User: The target is a putative PIN family toxin from a toxin-antitoxin system of Kroppenstedtia eburnea.

Target sequence: MSENQFRVLVDTSALISAMLFRGESRKFLETILEKHRLVLSTFIISETSRVVAKKFPDQLGFWDRQLSQMSFELVYTPEDFSQLDLPQIRDENDLPILASAVISQPDLIVTGDKDFKSPEIQEYFAIYTPGEFLRFFESEE

Starting nanobody, numbered sequentially: QVQLQESGGGLVQPGGSLRLSCAASGTISIKSLLGWYRQAPGKERELVASILSNIMGQYAESVEGRFTISRDNVKNTLYLQMNSLKPEDTAMYYCRDSRTGSWGQGTQVTVSS

This is the structural model for those sequences.
């Protein structure tokens, strides 16, 4: 792996936004796919697919096709986190994403969720929004 | 194997500024999450700021707007610019590479009139 190639974990809402919509949401994902390594977990894939099936059912076929054509590192997220040493987070619904990060050890996490921007989490992970990622990770250079 | 050494601490009046440096004895990966931590007497060591590569820093609420973390990947040196210093910033300051678990030996910052 080259020194300039980062392993980037992308949370569920950022992934859905990037894959189903155009514009800035899409650009950060394209930068990861072209110059870095996308990291997804089994939780992230199953949860995004569940949300797309429920909220955007006419796009589920497109979603499945795009996901199958993308290159990414897949990490298994167990259903039981009790044996993992997880940093504290306010919303327990974020625990599977945090568990995915602890298991996969990405170089950074892209999320719009401000609950990840706490000192307990930032001691272990670099946390950026999609916009912050784009601003600091130049796609053309 | 790579050693970290802090410098730039000292005695300063409230409202003053200091710039801390953390020099590495060798190359530090751009993938290392580097951080400044501080420990006041009788308190636990706390994260002050961290930075990945030369990208936007992450800051503790108590220092945001006053401190700026930066990094020179060519010189393998981490910096902390501390402005508007307060007595509660008095502590031993340490740099850390969280990827390797390496710590520096610390540099003392004392803010007193």
């Amino acid at each position: 792996m080259s020194e300039n190639q980062f392993r980037v974990l992308v949370d569920t809402s950022a992934l859905i936004s990037a894959m189903l919509f155009r514009g800035e949401s899409r650009k950060f994902l394209e930068t990861i796919l072209e110059k870095h390594r996308l990291v997804l977990s089994t939780f992230i894939i199953s949860e995004t697919s569940r949300v797309v099936a429920k909220k955007f059912p006419d796009q589920l076929g497109f979603w499945d096709r795009q996901l199958s054509q993308m290159s990414f590192e897949l990490v298994y997220t167990p259903e039981d986190f009790s044996q993992l040493d997880l940093p504290q987070i306010r919303d327990e619904n974020d625990l599977p994403i945090l568990a995915s990060a602890v298991i996969s050890q990405p170089d950074l996490i892209v999320t719009g969720d401000k609950d990840f921007k706490s000192p307990e989490i930032q001691e272990y992970f670099a946390i950026y929004t999609p916009g912050e990622f784009l601003r600091f990770f130049e796609s053309e250079e | 194997q790579v050693q970290l050494q802090e410098s730039g601490g000292g005695l300063v009046q409230p409202g003053g500024s200091l710039r801390l440096s953390c020099a590495a004895s060798g190359t530090i990966s751009i993938k290392s999450l580097l951080g400044w931590y501080r420990q006041a007497p009788g308190k636990e060591r706390e994260l002050v700021a961290s930075i990945l590569s030369n990208i936007m820093g992450q800051y503790a609420e108590s220092v945001e707007g006053r401190f700026t973390i930066s990094r020179d990947n060519v010189k393998n040196t981490l910096y902390l610019q501390m402005n508007s210093l307060k007595p509660e910033d008095t502590a031993m300051y340490y740099c850390r590479d969280s990827r390797t678990g390496s710590w520096g030996q610390g540099t003392q910052v004392t803010v007193s009139s």

Reply: All structures and binding effects here are computed predictions, not measurements.

User: Do L52K and R99L make this nanobody a better binder?

Reply: No, a worse one is predicted. The binder's Leu52 packs against the target's Phe6, Leu108 and Ala126, whereas lysine trades Phe6 and Leu108 for Asp107. Leu99 also loses arginine's salt bridge to that aspartate. Either loss could matter, and the starting design stays the reference.

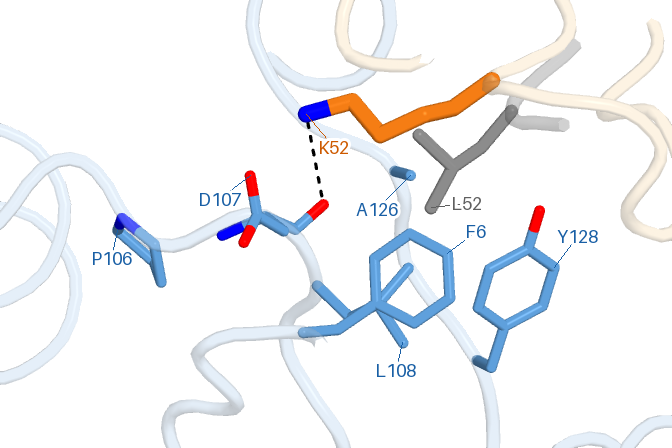
L52K near the target's Phe6, Asp107 and Leu108, with the old side chain gray, the new one orange and target residues blue. Here and below, any dashes link polar atoms that lie close in one sampled model; only those that persist from model to model count as bonds in the text.

User: Are Q58N and R99K likely to hurt the interaction?

Reply: Yes, they likely hurt it. The binder's Gln58 hydrogen-bonds to the target's Gln122 and the backbone of Phe125 and Ile127; the shorter asparagine bonds to Lys117 instead. Lys99 stays positive but has no lasting contact, suggesting that charge alone cannot hold the target's Asp107.

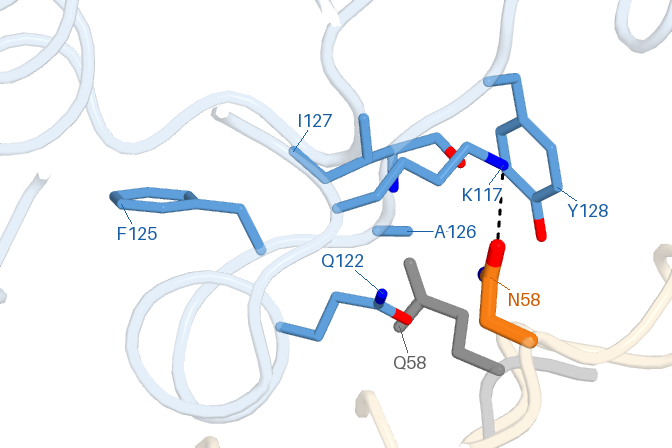
Q58N beside the target's Lys117, Gln122 and Ile127.

User: Claim: the candidate with L33V, I55V and R96M binds better than the reference. Agree or disagree?

Reply: Disagree; it is predicted to bind far worse, with no reliable docking. In the reference, Leu33 touches the target's Tyr124 and Phe125, Ile55 meets Tyr128, Phe136 and Phe137, and Arg96 grazes Glu123. Smaller valines may leave those aromatic surfaces poorly covered.

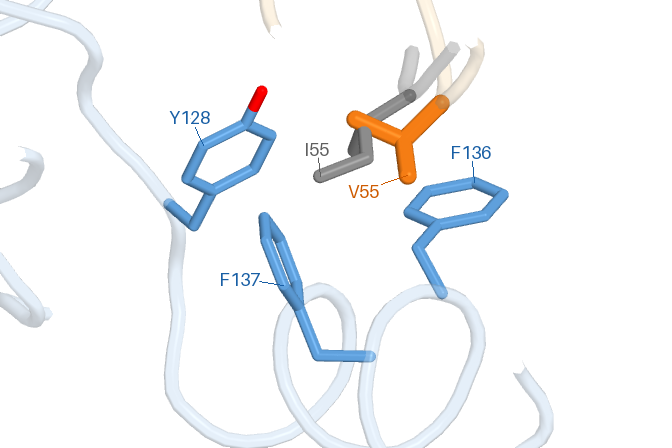
I55V with the target's Tyr128, Phe136 and Phe137.

User: Are I30V, L33P and L52M expected to increase affinity?

Reply: No; a large decrease is expected, and the model cannot place the binder with confidence. Three packing residues change together, including Ile30, which rests on the target's Glu3, Asn4 and Phe6. Proline may also distort the binder's backbone, but no single cause is isolated.

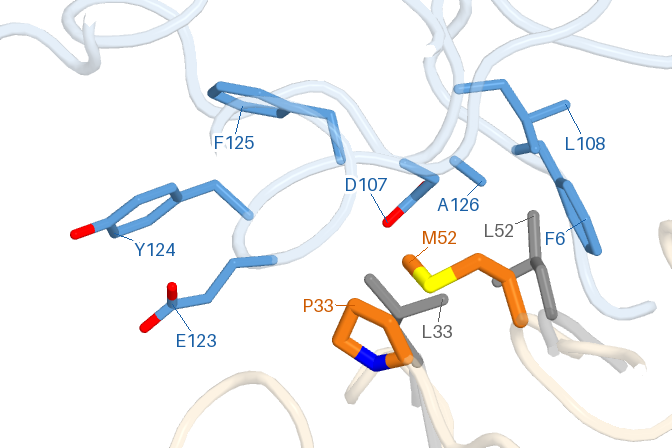
L52M and L33P near the target's Phe6, Leu108 and Phe125.

User: Do L33H and S50V make it a better binder?

Reply: No, it is predicted to be about the same. The binder's His33 keeps the target's Phe125 and swaps Tyr124 for Ala126, so a ring seems tolerated here. Val50, like serine, only brushes the target's Gln122. Gains and losses elsewhere may cancel, and the reference stands.

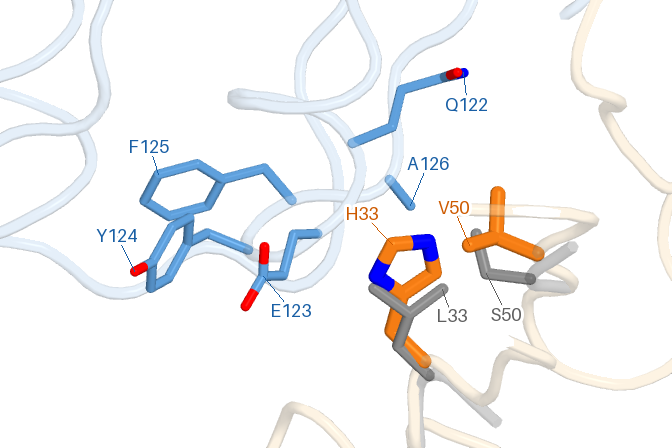
L33H and S50V beside the target's Gln122, Phe125 and Ala126.

User: Could you tell me whether Q58M and Y59N are likely to hurt the interaction?

Reply: Yes, they probably do. The binder's Met58 lies against the target's Tyr128, Glu132 and Phe136, but its side chain cannot replace glutamine's hydrogen bonds. Position 59 has no persistent contact either way, so those lost bonds are the likelier explanation.

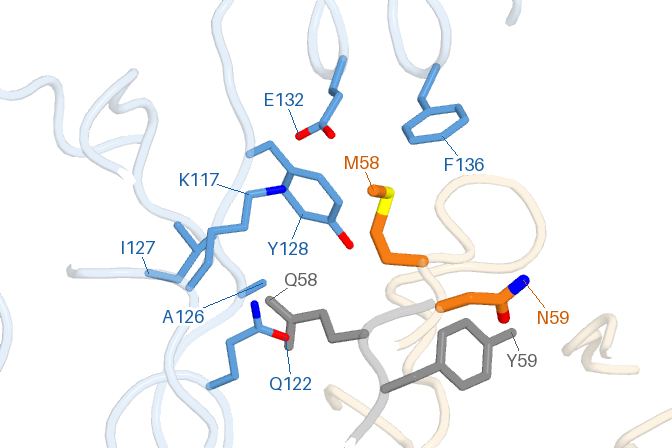
Q58M and Y59N with the target's Gln122, Ile127, Tyr128 and Phe136.

User: Claim: L52I, I55D and M56E give a better binder. Agree or disagree?

Reply: Disagree; the prediction is far worse, with no dependable binding position. The binder's Ile55 and Met56 both lie on the target's Phe136, and Met56 also touches Glu132. Carboxylates would plausibly suit this oily, partly acidic surface poorly, while Ile52 reshapes the neighbouring packing.

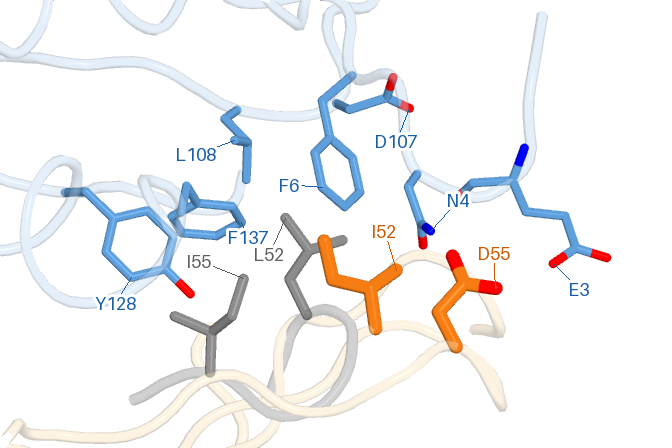
L52I and I55D near the target's Phe6, Leu108, Tyr128 and Phe137.

User: Are L52E, Q58E and R99E expected to increase affinity?

Reply: No; a steep drop is expected, and no convincing complex forms. The binder's Glu52 would bring charge to a hydrophobic patch, Glu58 cannot donate glutamine's bonds to the target backbone, and Glu99 could repel the target's Asp107.

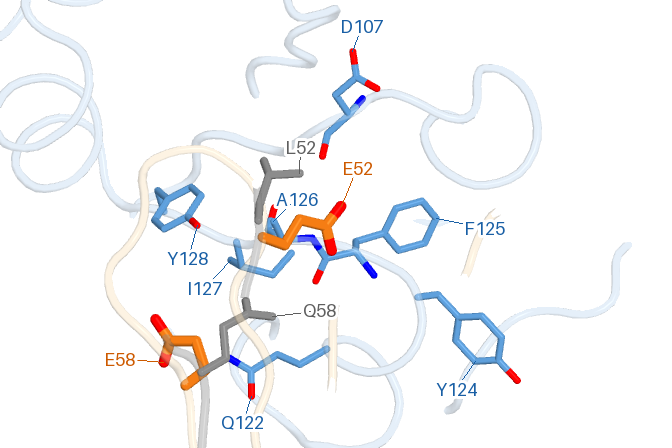
Q58E and L52E overlaid on the reference's pose, near the target's Asp107, Gln122 and Ile127.

User: Do S32R, M56L and S98G improve the binder?

Reply: No, a much worse one is predicted, without a trustworthy pose. The binder's Ser32 has no stable contact and Ser98 only skims the target's Glu123. Branched leucine may fit Glu132 and Phe136 less well than Met56, but the contacts don't explain so large an effect.

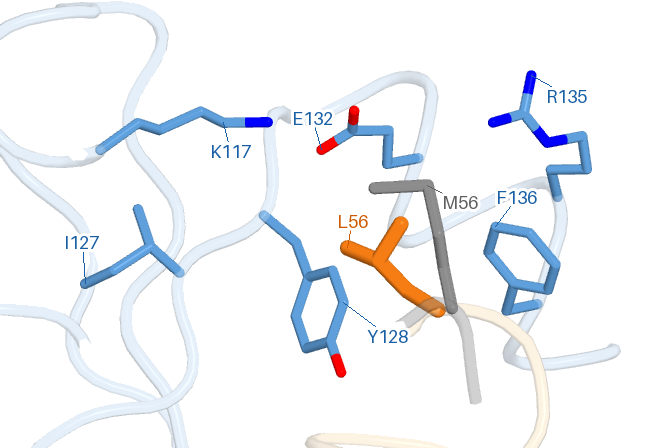
M56L overlaid on the reference's pose, beside the target's Tyr128, Glu132 and Phe136.

User: Are L33M and L52F likely to hurt the interaction?

Reply: Yes, they likely hurt it badly, leaving the binder's placement uncertain. Both replacements are hydrophobic, so shape may be the issue. Phenylalanine could crowd the target's Phe6, Leu108 and Ala126, or methionine could sit poorly on Tyr124 and Phe125.

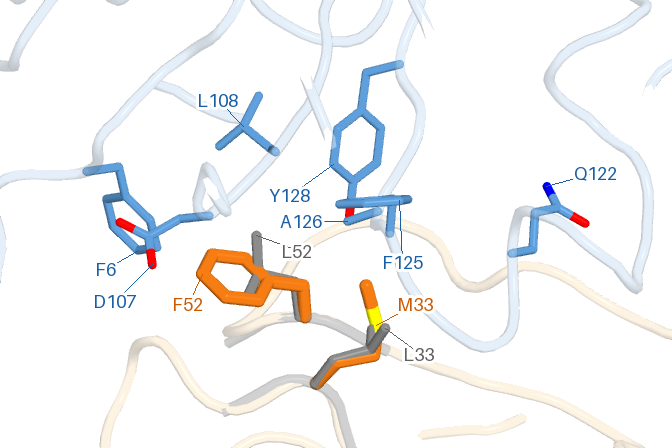
L52F and L33M overlaid on the reference's pose, near the target's Phe6, Leu108 and Phe125.

User: Claim: the I30Y and N54D candidate binds better than the reference. Agree or disagree?

Reply: Agree, it is predicted to bind better and becomes the reference. The binder's Tyr30 keeps the target's Asn4 and Phe6, drops Glu3, and hydrogen-bonds to the Gln5 backbone as Lys31 lets go of it. The binder's Ile55 also reaches Phe6. Position 54 has no steady contact before or after, though an indirect contribution remains possible.

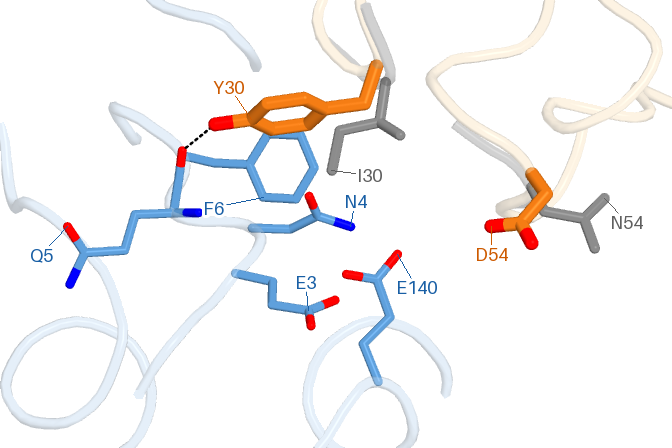
I30Y and N54D near the target's Asn4, Gln5 and Phe6.

User: Are L33N and Q58N expected to increase affinity?

Reply: No; a large decrease is expected. The binder's polar Asn33 keeps the target's Ala126 but loses Phe125. Asn58, apparently too short, gives up the bond to the target's Ile127 backbone and the packing on Gln122 and Ala126. New bonds from the binder's Arg45 and Arg96 to Glu123 seem not to compensate.

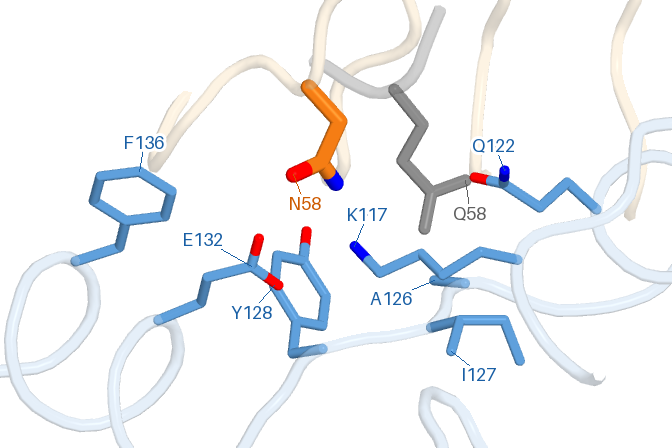
Q58N with the target's Lys117, Gln122, Ile127 and Glu132.

User: Do Y30S, S53G and S98R make it a better binder?

Reply: No, a far worse one is predicted, with no reliable docking. Serine removes the binder's ring from the target's Asn4 and Phe6, and Gly53 may loosen CDR2. Bulky arginine replaces Ser98, which in this reference hydrogen-bonds to the target's Glu123 backbone. Any of these could contribute.

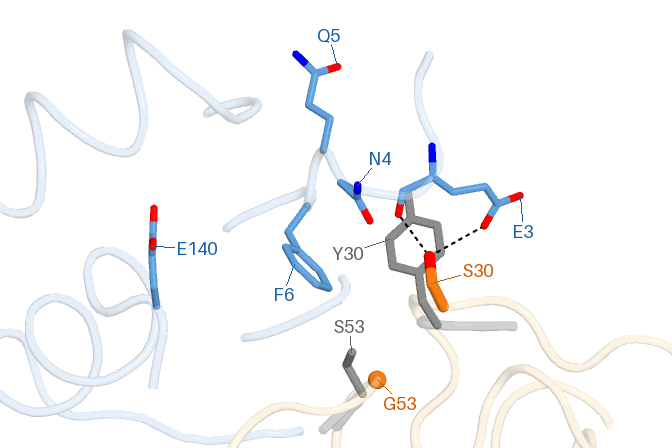
Y30S and S53G near the target's Asn4, Gln5 and Phe6.

User: Are I55F and G57P likely to hurt the interaction?

Reply: No, they should actually help, and this candidate becomes the reference. The binder's Phe55 keeps the target's Phe136 and Phe137 and adds Glu140, while Met56 and Leu52 pick up the Phe6 and Tyr128 contacts it leaves. Pro57 adds packing on Phe136 and may stiffen the loop. Fuller aromatic coverage plausibly outweighs the binder's Tyr30 losing its contacts.

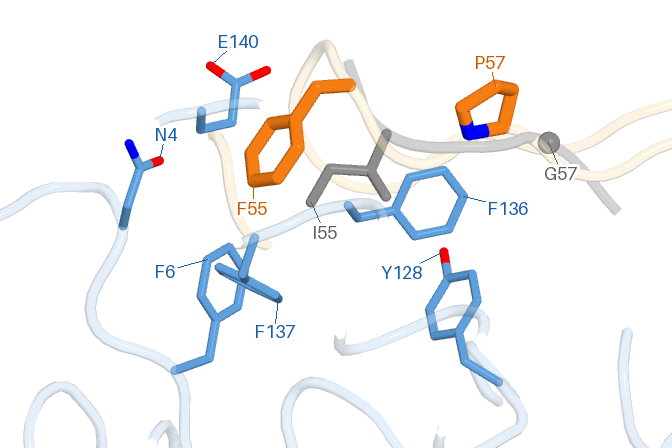
I55F and G57P with the target's Phe136, Phe137 and Glu140.

User: Claim: S53A, S98A and T100S give a better binder. Agree or disagree?

Reply: Agree, it is modelled to bind better, and all three carry forward. The binder's Ala98 exchanges serine's bond to the target's Glu123 backbone for packing on Tyr124, where a methyl group may suit the ring. Ala53 still just grazes the target's Phe6, and position 100 stays out of contact. Ala98 is the visible change, but its effect is not isolated.

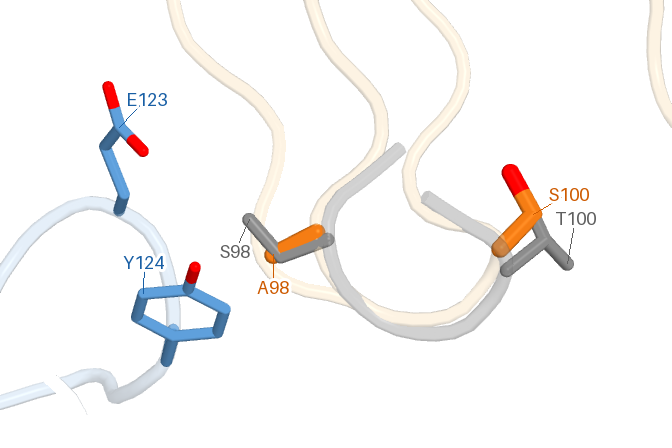
S98A and T100S near the target's Glu123 and Tyr124.

User: Are A53G, P57R and Q58S expected to increase affinity?

Reply: No; a decrease is expected. The binder's Arg57 scarcely reaches the target's Phe136, where proline packed, and Gly53 loses a faint touch on Phe6. Ser58 appears too short for glutamine's hydrogen bonds, which in this reference go to the target's Glu132 and Ile127 backbone.

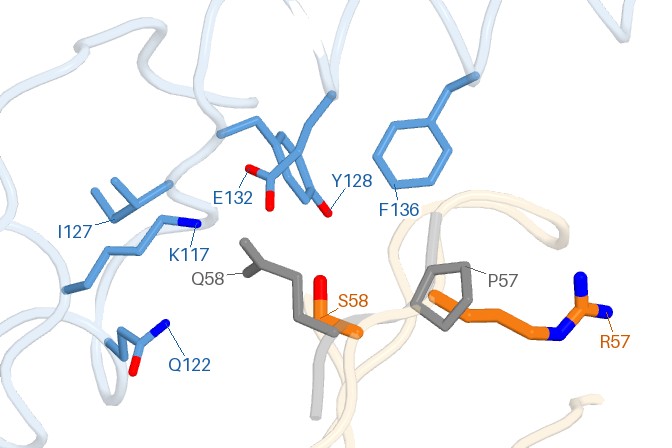
Q58S and P57R beside the target's Ile127, Glu132 and Phe136.

User: Which design is best overall, and what does this target want?

Reply: The best carries I30Y, S53A, N54D, I55F, G57P, S98A and T100S. It is predicted to bind far better than the start, with a confidently modelled interface.

Final sequence: QVQLQESGGGLVQPGGSLRLSCAASGTISYKSLLGWYRQAPGKERELVASILADFMPQYAESVEGRFTISRDNVKNTLYLQMNSLKPEDTAMYYCRDARSGSWGQGTQVTVSS

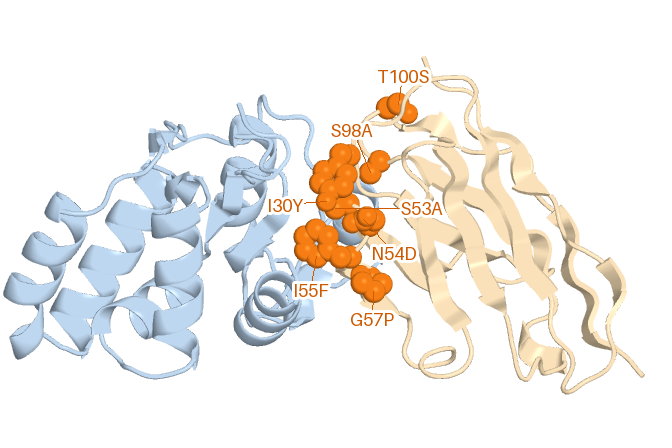
The final complex, with the target pale blue, the binder pale orange and side chains that differ from the start as orange spheres.

The predictions favor a hydrophobic CDR2. The binder's Leu52 covers the target's Phe6, Leu108, Ala126 and Tyr128, while Phe55, Met56 and Pro57 gather around Phe136, the first two also reaching Phe137. Position 58 seems to need glutamine's length and hydrogen bonding to reach the target's Ile127 backbone.

Around that core, they favor leucine, or possibly histidine, at binder position 33 against the target's Phe125, and a small alanine at 98 against Tyr124. The binder's Lys31 and Arg99 supply salt bridges to the target's Asp107, and framework residues Tyr37 and Leu47 rest on Glu123 and Gln122.

The predictions disfavor charge at binder positions 52 and 55 to 57, shorter or nonpolar side chains at 58, and replacing Leu52 or Arg99. Because every candidate combines mutations, these preferences remain inferences.